Fitting a nanobody to a small UPF0235 protein

A phenylalanine sits on a helix near the start of the UPF0235 protein MGEO_18590, from Rhodobacterales. Together with nearby strands and loops, it forms the site for the nanobody in this article. Every structure and binding effect here comes from computer prediction, not from measurement.

The target sequence: MSKNSLASFAQSGATLAVRVTPNARANKVEIEDETIKISVTAPPADGKANAAVIKLLSKALGVAKTRLNLVQGHKGRDKVFRLD

The starting nanobody: QVQLQESGGGLVQPGGSLRLSCAASGLTSTNTIMSWYRQAPGKERELVATTGADGDDTQYADSVKGRFTISRDNAKNTVSLQMNSLKPEDTAVYYCNLERIRGAFAVPYWGQGTQVTVSS

Here is the predicted structure of the unmutated complex.
Amino acid sequence: MSKNSLASFAQSGATLAVRVTPNARANKVEIEDETIKISVTAPPADGKANAAVIKLLSKALGVAKTRLNLVQGHKGRDKVFRLD
Amino acid sequence: QVQLQESGGGLVQPGGSLRLSCAASGLTSTNTIMSWYRQAPGKERELVATTGADGDDTQYADSVKGRFTISRDNAKNTVSLQMNSLKPEDTAVYYCNLERIRGAFAVPYWGQGTQVTVSS
Repeated sequence: MSKNSLASFAQSGATLAVRVTPNARANKVEIEDETIKISVTAPPADGKANAAVIKLLSKALGVAKTRLNLVQGHKGRDKVFRLD
Repeated sequence: QVQLQESGGGLVQPGGSLRLSCAASGLTSTNTIMSWYRQAPGKERELVATTGADGDDTQYADSVKGRFTISRDNAKNTVSLQMNSLKPEDTAVYYCNLERIRGAFAVPYWGQGTQVTVSS
């Protein structure tokens, strides 16, 4: 996983949809079939997967974590963020 | 083609209530984020409230929390904003926004806006 790998997506006001796999073997950010796919080693419980996703996505975008707001999919694997 | 039509704006005294509604037509999917934005004269447009497709993921601007409630009815493809305890500072044009999720991105649609004026 590399910092700024999704920097071209980091426009203020952007809405970004991601597909999340919790309990993965490694942390990974990739684009597949025009979808952002995020794997996290963190389990899905107690918001741990969501926190890990925010960390990985913010690093890939090259933005502060506080600029990402989860607007859909708090409990699900298909998540949508708005970038402030 | 997706079209959004707002209604429910008007003139109200401080402390009063209004309910805004936005009907979406031409929509073939409920995988959408629906939001209300507002813009006061001389100010930048700001997000007021947003809701995801299932209604569980609502968010509000700090200035309206506890006073405004966003809700949506997917059967009617409508989103509403109940505005209570209105203040003069809430005076603005309110815009309905719909974003269709397509892959990693969203395609936005905007209504024409409805005026809300809070004045004695």

Numbering runs sequentially along each chain, with no antibody scheme. The nanobody's CDR3 loop lies against target Phe9 and the strand around Thr15, while CDR1 and CDR2 meet the target stretch from Leu70 to His74. Every mutation is in the nanobody, and each design is compared with the parent, meaning the best design so far.

Ile101, in CDR3, rests against target Val80. With lysine in place of Ile101, would you predict a stronger or weaker binder?

Result: Much weaker, and no reliable binding pose emerges. A charged side chain is probably a poor partner for the greasy valine.

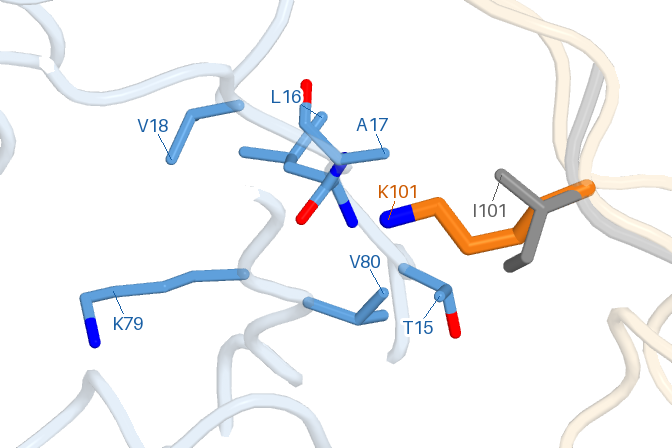
Lysine in place of Ile101, laid onto the parent's pose near target Val80, with the old side chain gray, the new one orange and target residues blue. These views use one predicted model apiece and draw its polar contacts as dashes; the discussion ignores those that don't recur across predictions.

Ile33 in CDR1 touches target Val71, Gln72 and Val80. Asp57 in CDR2 meets the target from Val71 to His74, and Ala104 in CDR3 touches target Ile36 and forms backbone hydrogen bonds with Ala17 and Glu34. Are valine in place of Ile33, asparagine in place of Asp57 and valine in place of Ala104 together expected to enhance or reduce affinity?

Result: Expected to reduce it. The model cannot place this design with confidence, and the three mutations cannot be judged separately.

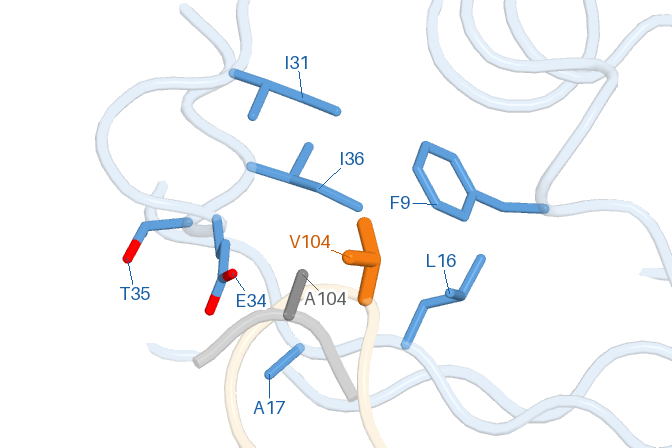
Valine in place of Ala104, near target Ala17, Glu34 and Ile36.

Ala106, in CDR3, leans on target Thr15. Is it true that threonine in place of Ala106 would leave predicted binding unaffected?

Result: Yes, essentially unaffected. Threonine keeps the same contact, suggesting room for a slightly larger residue, while hydrogen bonds elsewhere are both gained and lost. The parent stays.

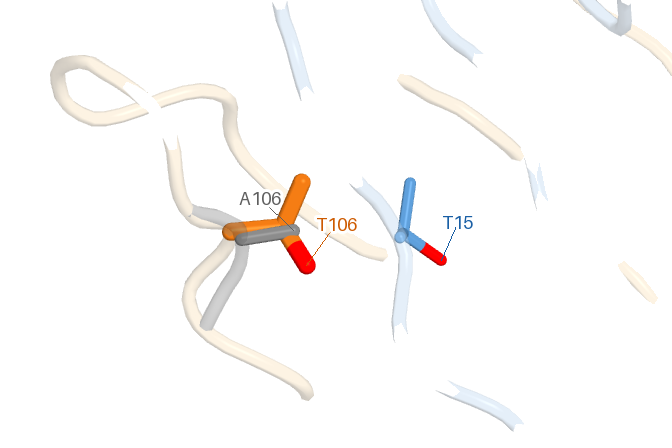
Threonine in place of Ala106, beside target Thr15.

Next to those two alanines, Gly103 only grazes target Ala17, Glu34 and Thr35. Would you predict a stronger or weaker binder with aspartate in place of Gly103, leucine in place of Ala104 and methionine in place of Ala106?

Result: Much weaker, with no dependable pose. Three larger side chains may crowd the loop, and target Glu34 may repel the aspartate.

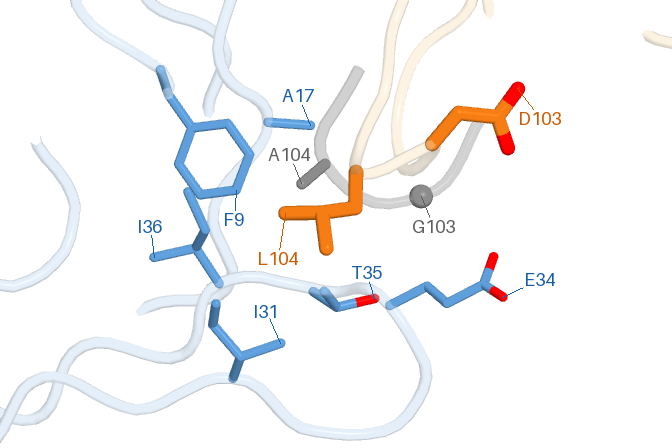
Aspartate in place of Gly103 and leucine in place of Ala104, near target Ala17, Glu34 and Ile36.

Glu99, in CDR3, hydrogen-bonds to target Thr15 and forms a salt bridge with target Arg82. Is aspartate in place of Glu99 expected to be affinity-enhancing or affinity-reducing?

Result: Expected to be reducing. Both interactions survive, but the nanobody's Asn31 loses its hydrogen bond to target Gln72. Perhaps the shorter side chain shifts the whole fit.

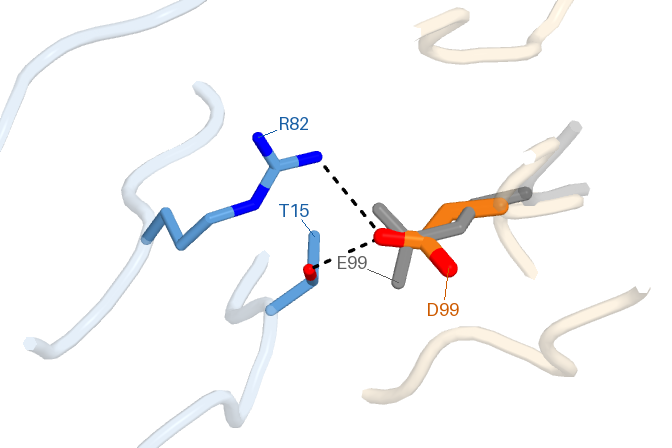
Aspartate in place of Glu99, with target Thr15 and Arg82.

Ala53, in CDR2, hydrogen-bonds to target Gln72 through its backbone. Would lysine in place of Ala53 leave predicted binding unchanged?

Result: No, it would rise. The backbone bond remains, and lysine's long carbon chain now lies against Gln72, which likely explains the gain. This design becomes the parent.

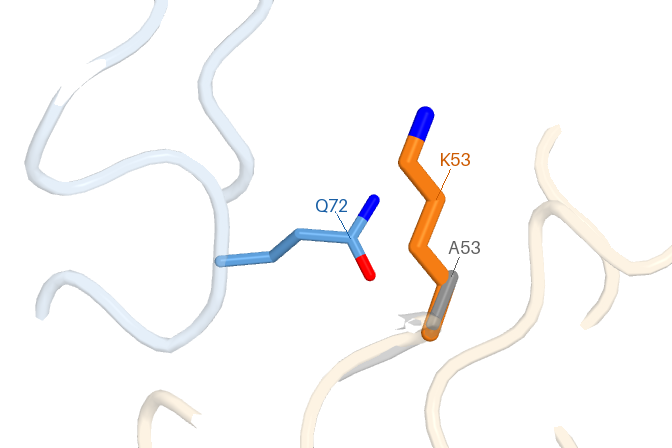
Lysine in place of Ala53, beside target Gln72.

Ile33 sits against target Val71, Gln72 and Val80, Ser35 in CDR1 hydrogen-bonds to target Arg82, and Phe105 in CDR3 contacts target Phe9 and Leu16. Is the predicted binder stronger or weaker with glutamate in place of Ile33, threonine in place of Ser35 and tyrosine in place of Phe105?

Result: Much weaker, and the pose becomes uncertain. A charge between two valines is a plausible cause, though this design does not isolate it.

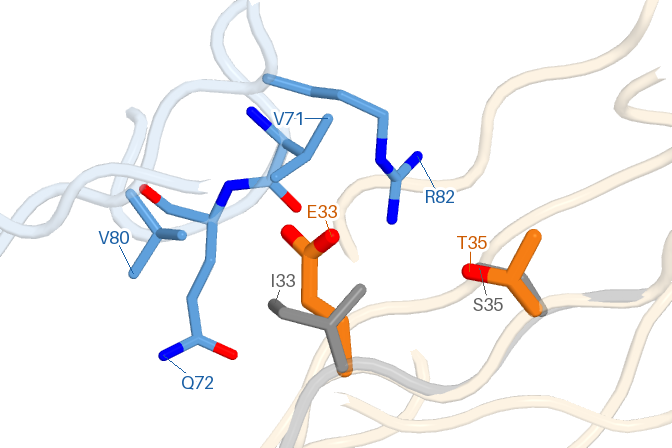
Glutamate in place of Ile33 and threonine in place of Ser35, laid onto the parent's pose near target Val71, Val80 and Arg82.

Is glutamine in place of Ser35, the partner of target Arg82, expected to enhance or reduce affinity?

Result: Expected to reduce it. Glutamine still bonds to Arg82, but the nanobody's Thr50 no longer does, and Glu99 loses some packing against target Thr15. The longer side chain may disturb its neighbours.

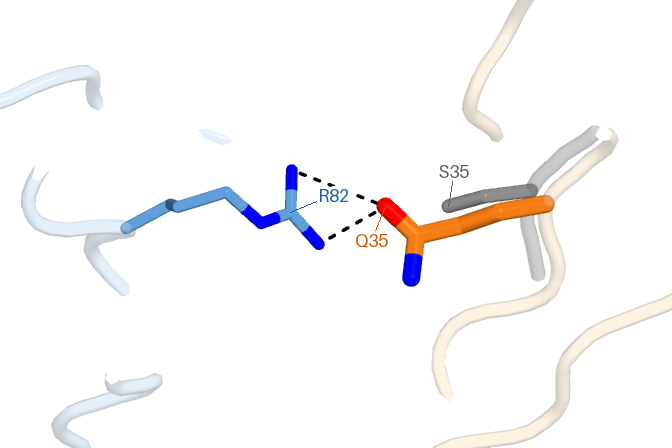
Glutamine in place of Ser35, with target Arg82.

Is it true that threonine in place of Ser35, facing the same arginine, would leave predicted binding unaffected?

Result: Yes, essentially. Threonine keeps a hydroxyl at the same reach and preserves the hydrogen bond, so it is unlikely to explain the earlier triple mutant's drop alone. The parent retains serine.

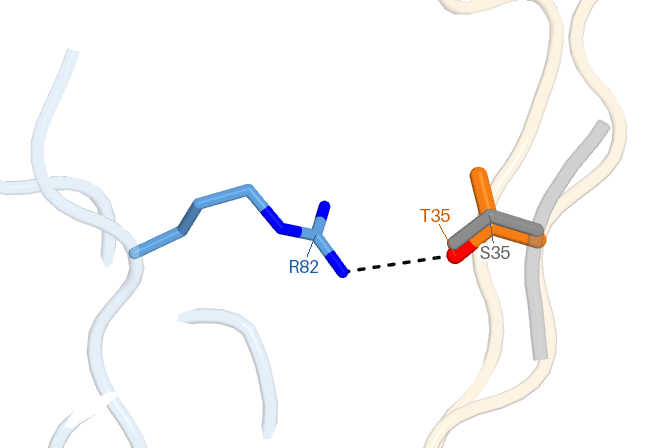
Threonine in place of Ser35, with target Arg82.

Asp57 now touches target Gln72 and His74, hydrogen-bonding to the histidine and to the backbone of Gly73. Would you predict a stronger or weaker binder with glutamate in place of Asp57?

Result: Stronger. Glutamate keeps those contacts and adds a bond to the His74 backbone, probably thanks to its extra reach. The nanobody's Gln59 also gains a bond to target Asn69. Glu57 joins Lys53 in the parent.

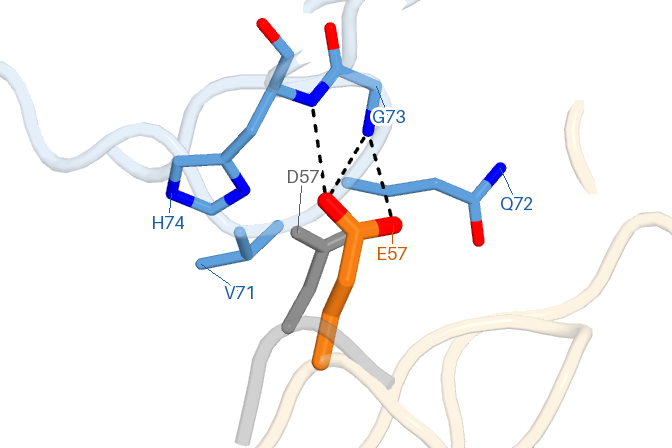
Glutamate in place of Asp57, with target Gln72, Gly73 and His74.

Glu99 still bonds to target Thr15 and Arg82. Is asparagine in place of Glu99 expected to be affinity-enhancing or affinity-reducing?

Result: Expected to be strongly reducing. Asparagine touches Thr15 but makes neither the hydrogen bond nor the salt bridge, and the nanobody's Ala106 comes away from Thr15. In this parent, little seems to make up for those losses.

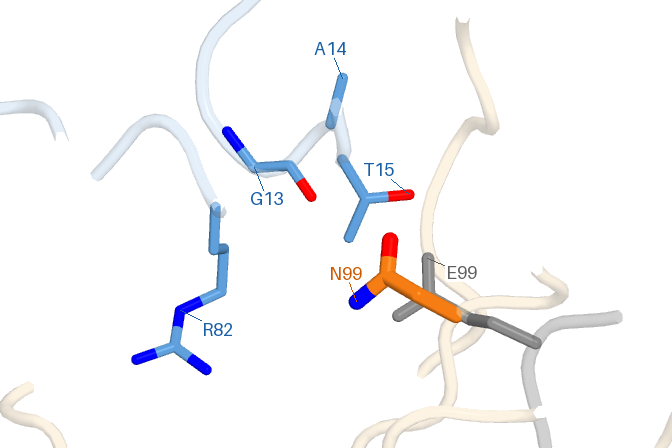
Asparagine in place of Glu99, with target Thr15 and Arg82.

Gly52 in CDR2 brushes target Val71 and Gln72, Glu57 bonds to target Gly73 and His74, and Phe105 meets target Phe9 and Leu16. Would serine in place of Gly52, tyrosine in place of Glu57 and tyrosine in place of Phe105 leave predicted binding unchanged?

Result: No, it would drop. Ser52 touches Gln72, but Tyr57 rests on Val71 and His74 without hydrogen bonds, and Tyr105 keeps only Phe9. The lost bonds may matter, though blame cannot be assigned to one mutation.

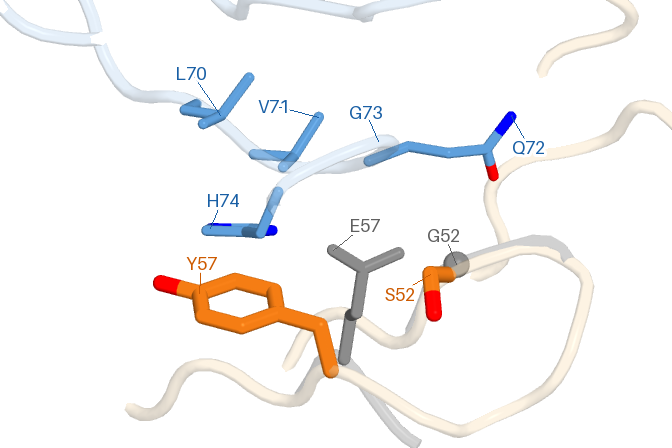
Serine in place of Gly52 and tyrosine in place of Glu57, beside the target from Leu70 to His74.

If threonine stood in place of Glu57, which holds the target's Gly73 and His74, would you predict a stronger or weaker binder?

Result: Weaker. Threonine settles against target Leu70, Val71 and Gln72, apparently too short for the loop's hydrogen bonds. The nanobody's Gln59 also loses its bonds to target Asn69 and Leu70.

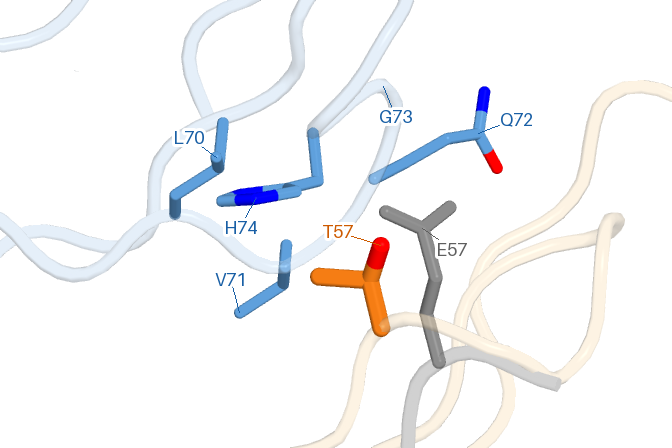
Threonine in place of Glu57, beside the target from Leu70 to His74.

In CDR3, Glu99 bonds to target Thr15 and Arg82, Arg100 has no lasting target contact, and Phe105 touches target Phe9 and Leu16. Are asparagine in place of Glu99, glutamate in place of Arg100 and leucine in place of Phe105 together expected to enhance or reduce affinity?

Result: Expected to enhance it, although Asn99 alone did badly. This time asparagine hydrogen-bonds to Thr15. Leu105 keeps Phe9, the nanobody's Ala104 now reaches Phe9 too, and Ala106 gains a backbone bond with Thr15. Glu100 makes no steady contact, and Arg82 loses its links to positions 35 and 99. The loop may sit more snugly, but the credit belongs to the combination, and all three mutations enter the parent.

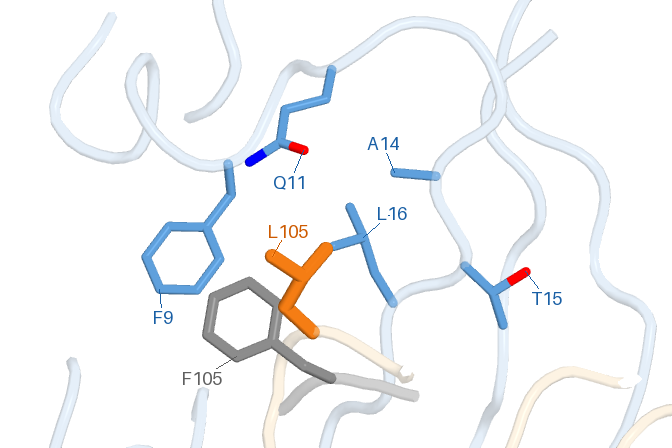
Leucine in place of Phe105, near target Phe9, Thr15 and Leu16.

Glu57 still touches target Gln72 and bonds to Gly73 and His74. Is it true that leucine in place of Glu57 would leave predicted binding unaffected?

Result: No, it would drop. Leucine touches target Leu70, Val71, Gln72 and His74, and the nanobody's Asp56 takes over the bond to Gly73, while Lys53 loses its packing on Gln72. Greasy contact seems a poor substitute for glutamate's hydrogen bonds.

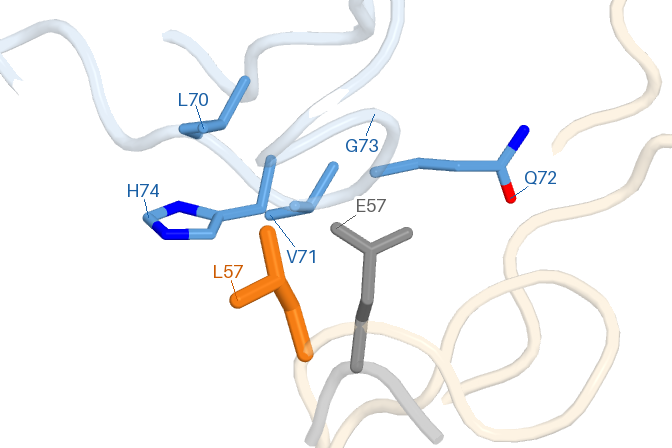
Leucine in place of Glu57, beside the target from Leu70 to His74.

With aspartate in place of Glu57, facing the same target loop, would you predict a stronger or weaker binder?

Result: Much weaker, with no trustworthy pose. The direction agrees with the earlier preference for glutamate, but aspartate did support a pose in earlier parents, and the contacts do not explain so large a drop.

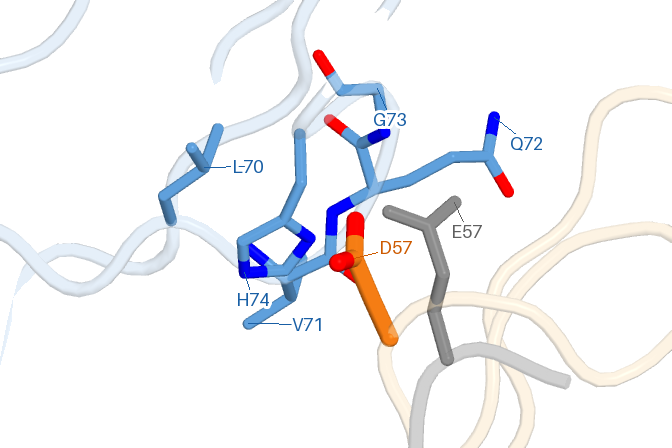
Aspartate in place of Glu57, laid onto the parent's pose near target Gly73 and His74.

In CDR2, Thr50 only skims target Arg82, and Gly52 skims Val71 and Gln72. Ala104 touches target Phe9 and Ile36 and pairs its backbone with Ala17 and Glu34. Are arginine in place of Thr50, glutamine in place of Gly52 and proline in place of Ala104 expected to enhance or reduce affinity?

Result: Expected to reduce it sharply, and the model finds no convincing pose. Proline lacks the backbone hydrogen that such pairing uses, and arginine could repel Arg82, but neither is tested alone.

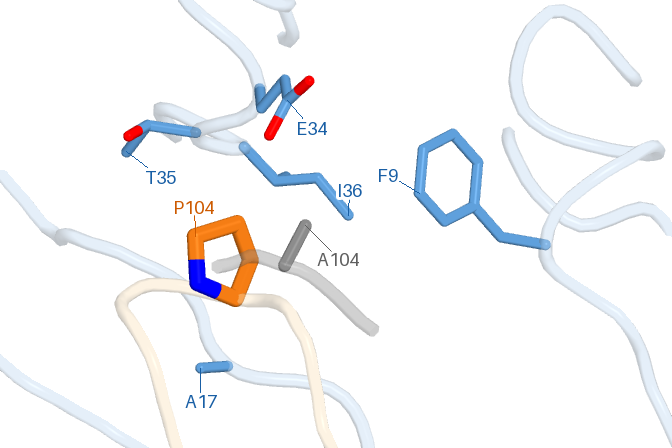
Proline in place of Ala104, laid onto the parent's pose near target Phe9, Ala17, Glu34 and Ile36.

The best design carries Lys53, Glu57, Asn99, Glu100 and Leu105. It has a confidently modelled interface and is predicted to bind far better than the starting nanobody.

Its sequence: QVQLQESGGGLVQPGGSLRLSCAASGLTSTNTIMSWYRQAPGKERELVATTGKDGDETQYADSVKGRFTISRDNAKNTVSLQMNSLKPEDTAVYYCNLNEIRGALAVPYWGQGTQVTVSS

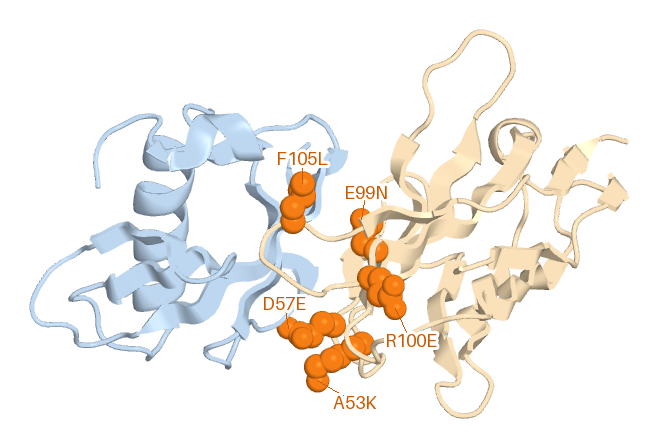
The final complex, with the target pale blue, the nanobody pale orange and the side chains that differ from the start as orange spheres.

On the CDR2 side, the predictions favor glutamate at nanobody position 57, long and polar enough to bond with target Gly73 and His74, and lysine at 53 lying against target Gln72. Asn31 and Gln59 add hydrogen bonds to target Gln72 and Leu70. Isoleucines at 33 and 101 cover the target's Val71 and Val80 patch, and a small hydroxyl side chain suits position 35.

In CDR3, the predictions favor alanine at 104 and a small residue at 106, with backbones bonded to target Ala17, Glu34 and Thr15, plus a hydrophobic residue at 105 against target Phe9. Position 99 does best when it hydrogen-bonds to target Thr15, with asparagine favored only alongside Glu100 and Leu105. The predictions argue against lysine at 101, glutamine at 35 and shorter or greasy replacements for Glu57. They also caution against a charge at 33 and bulk or proline at 104, though those appear only in combination with other mutations.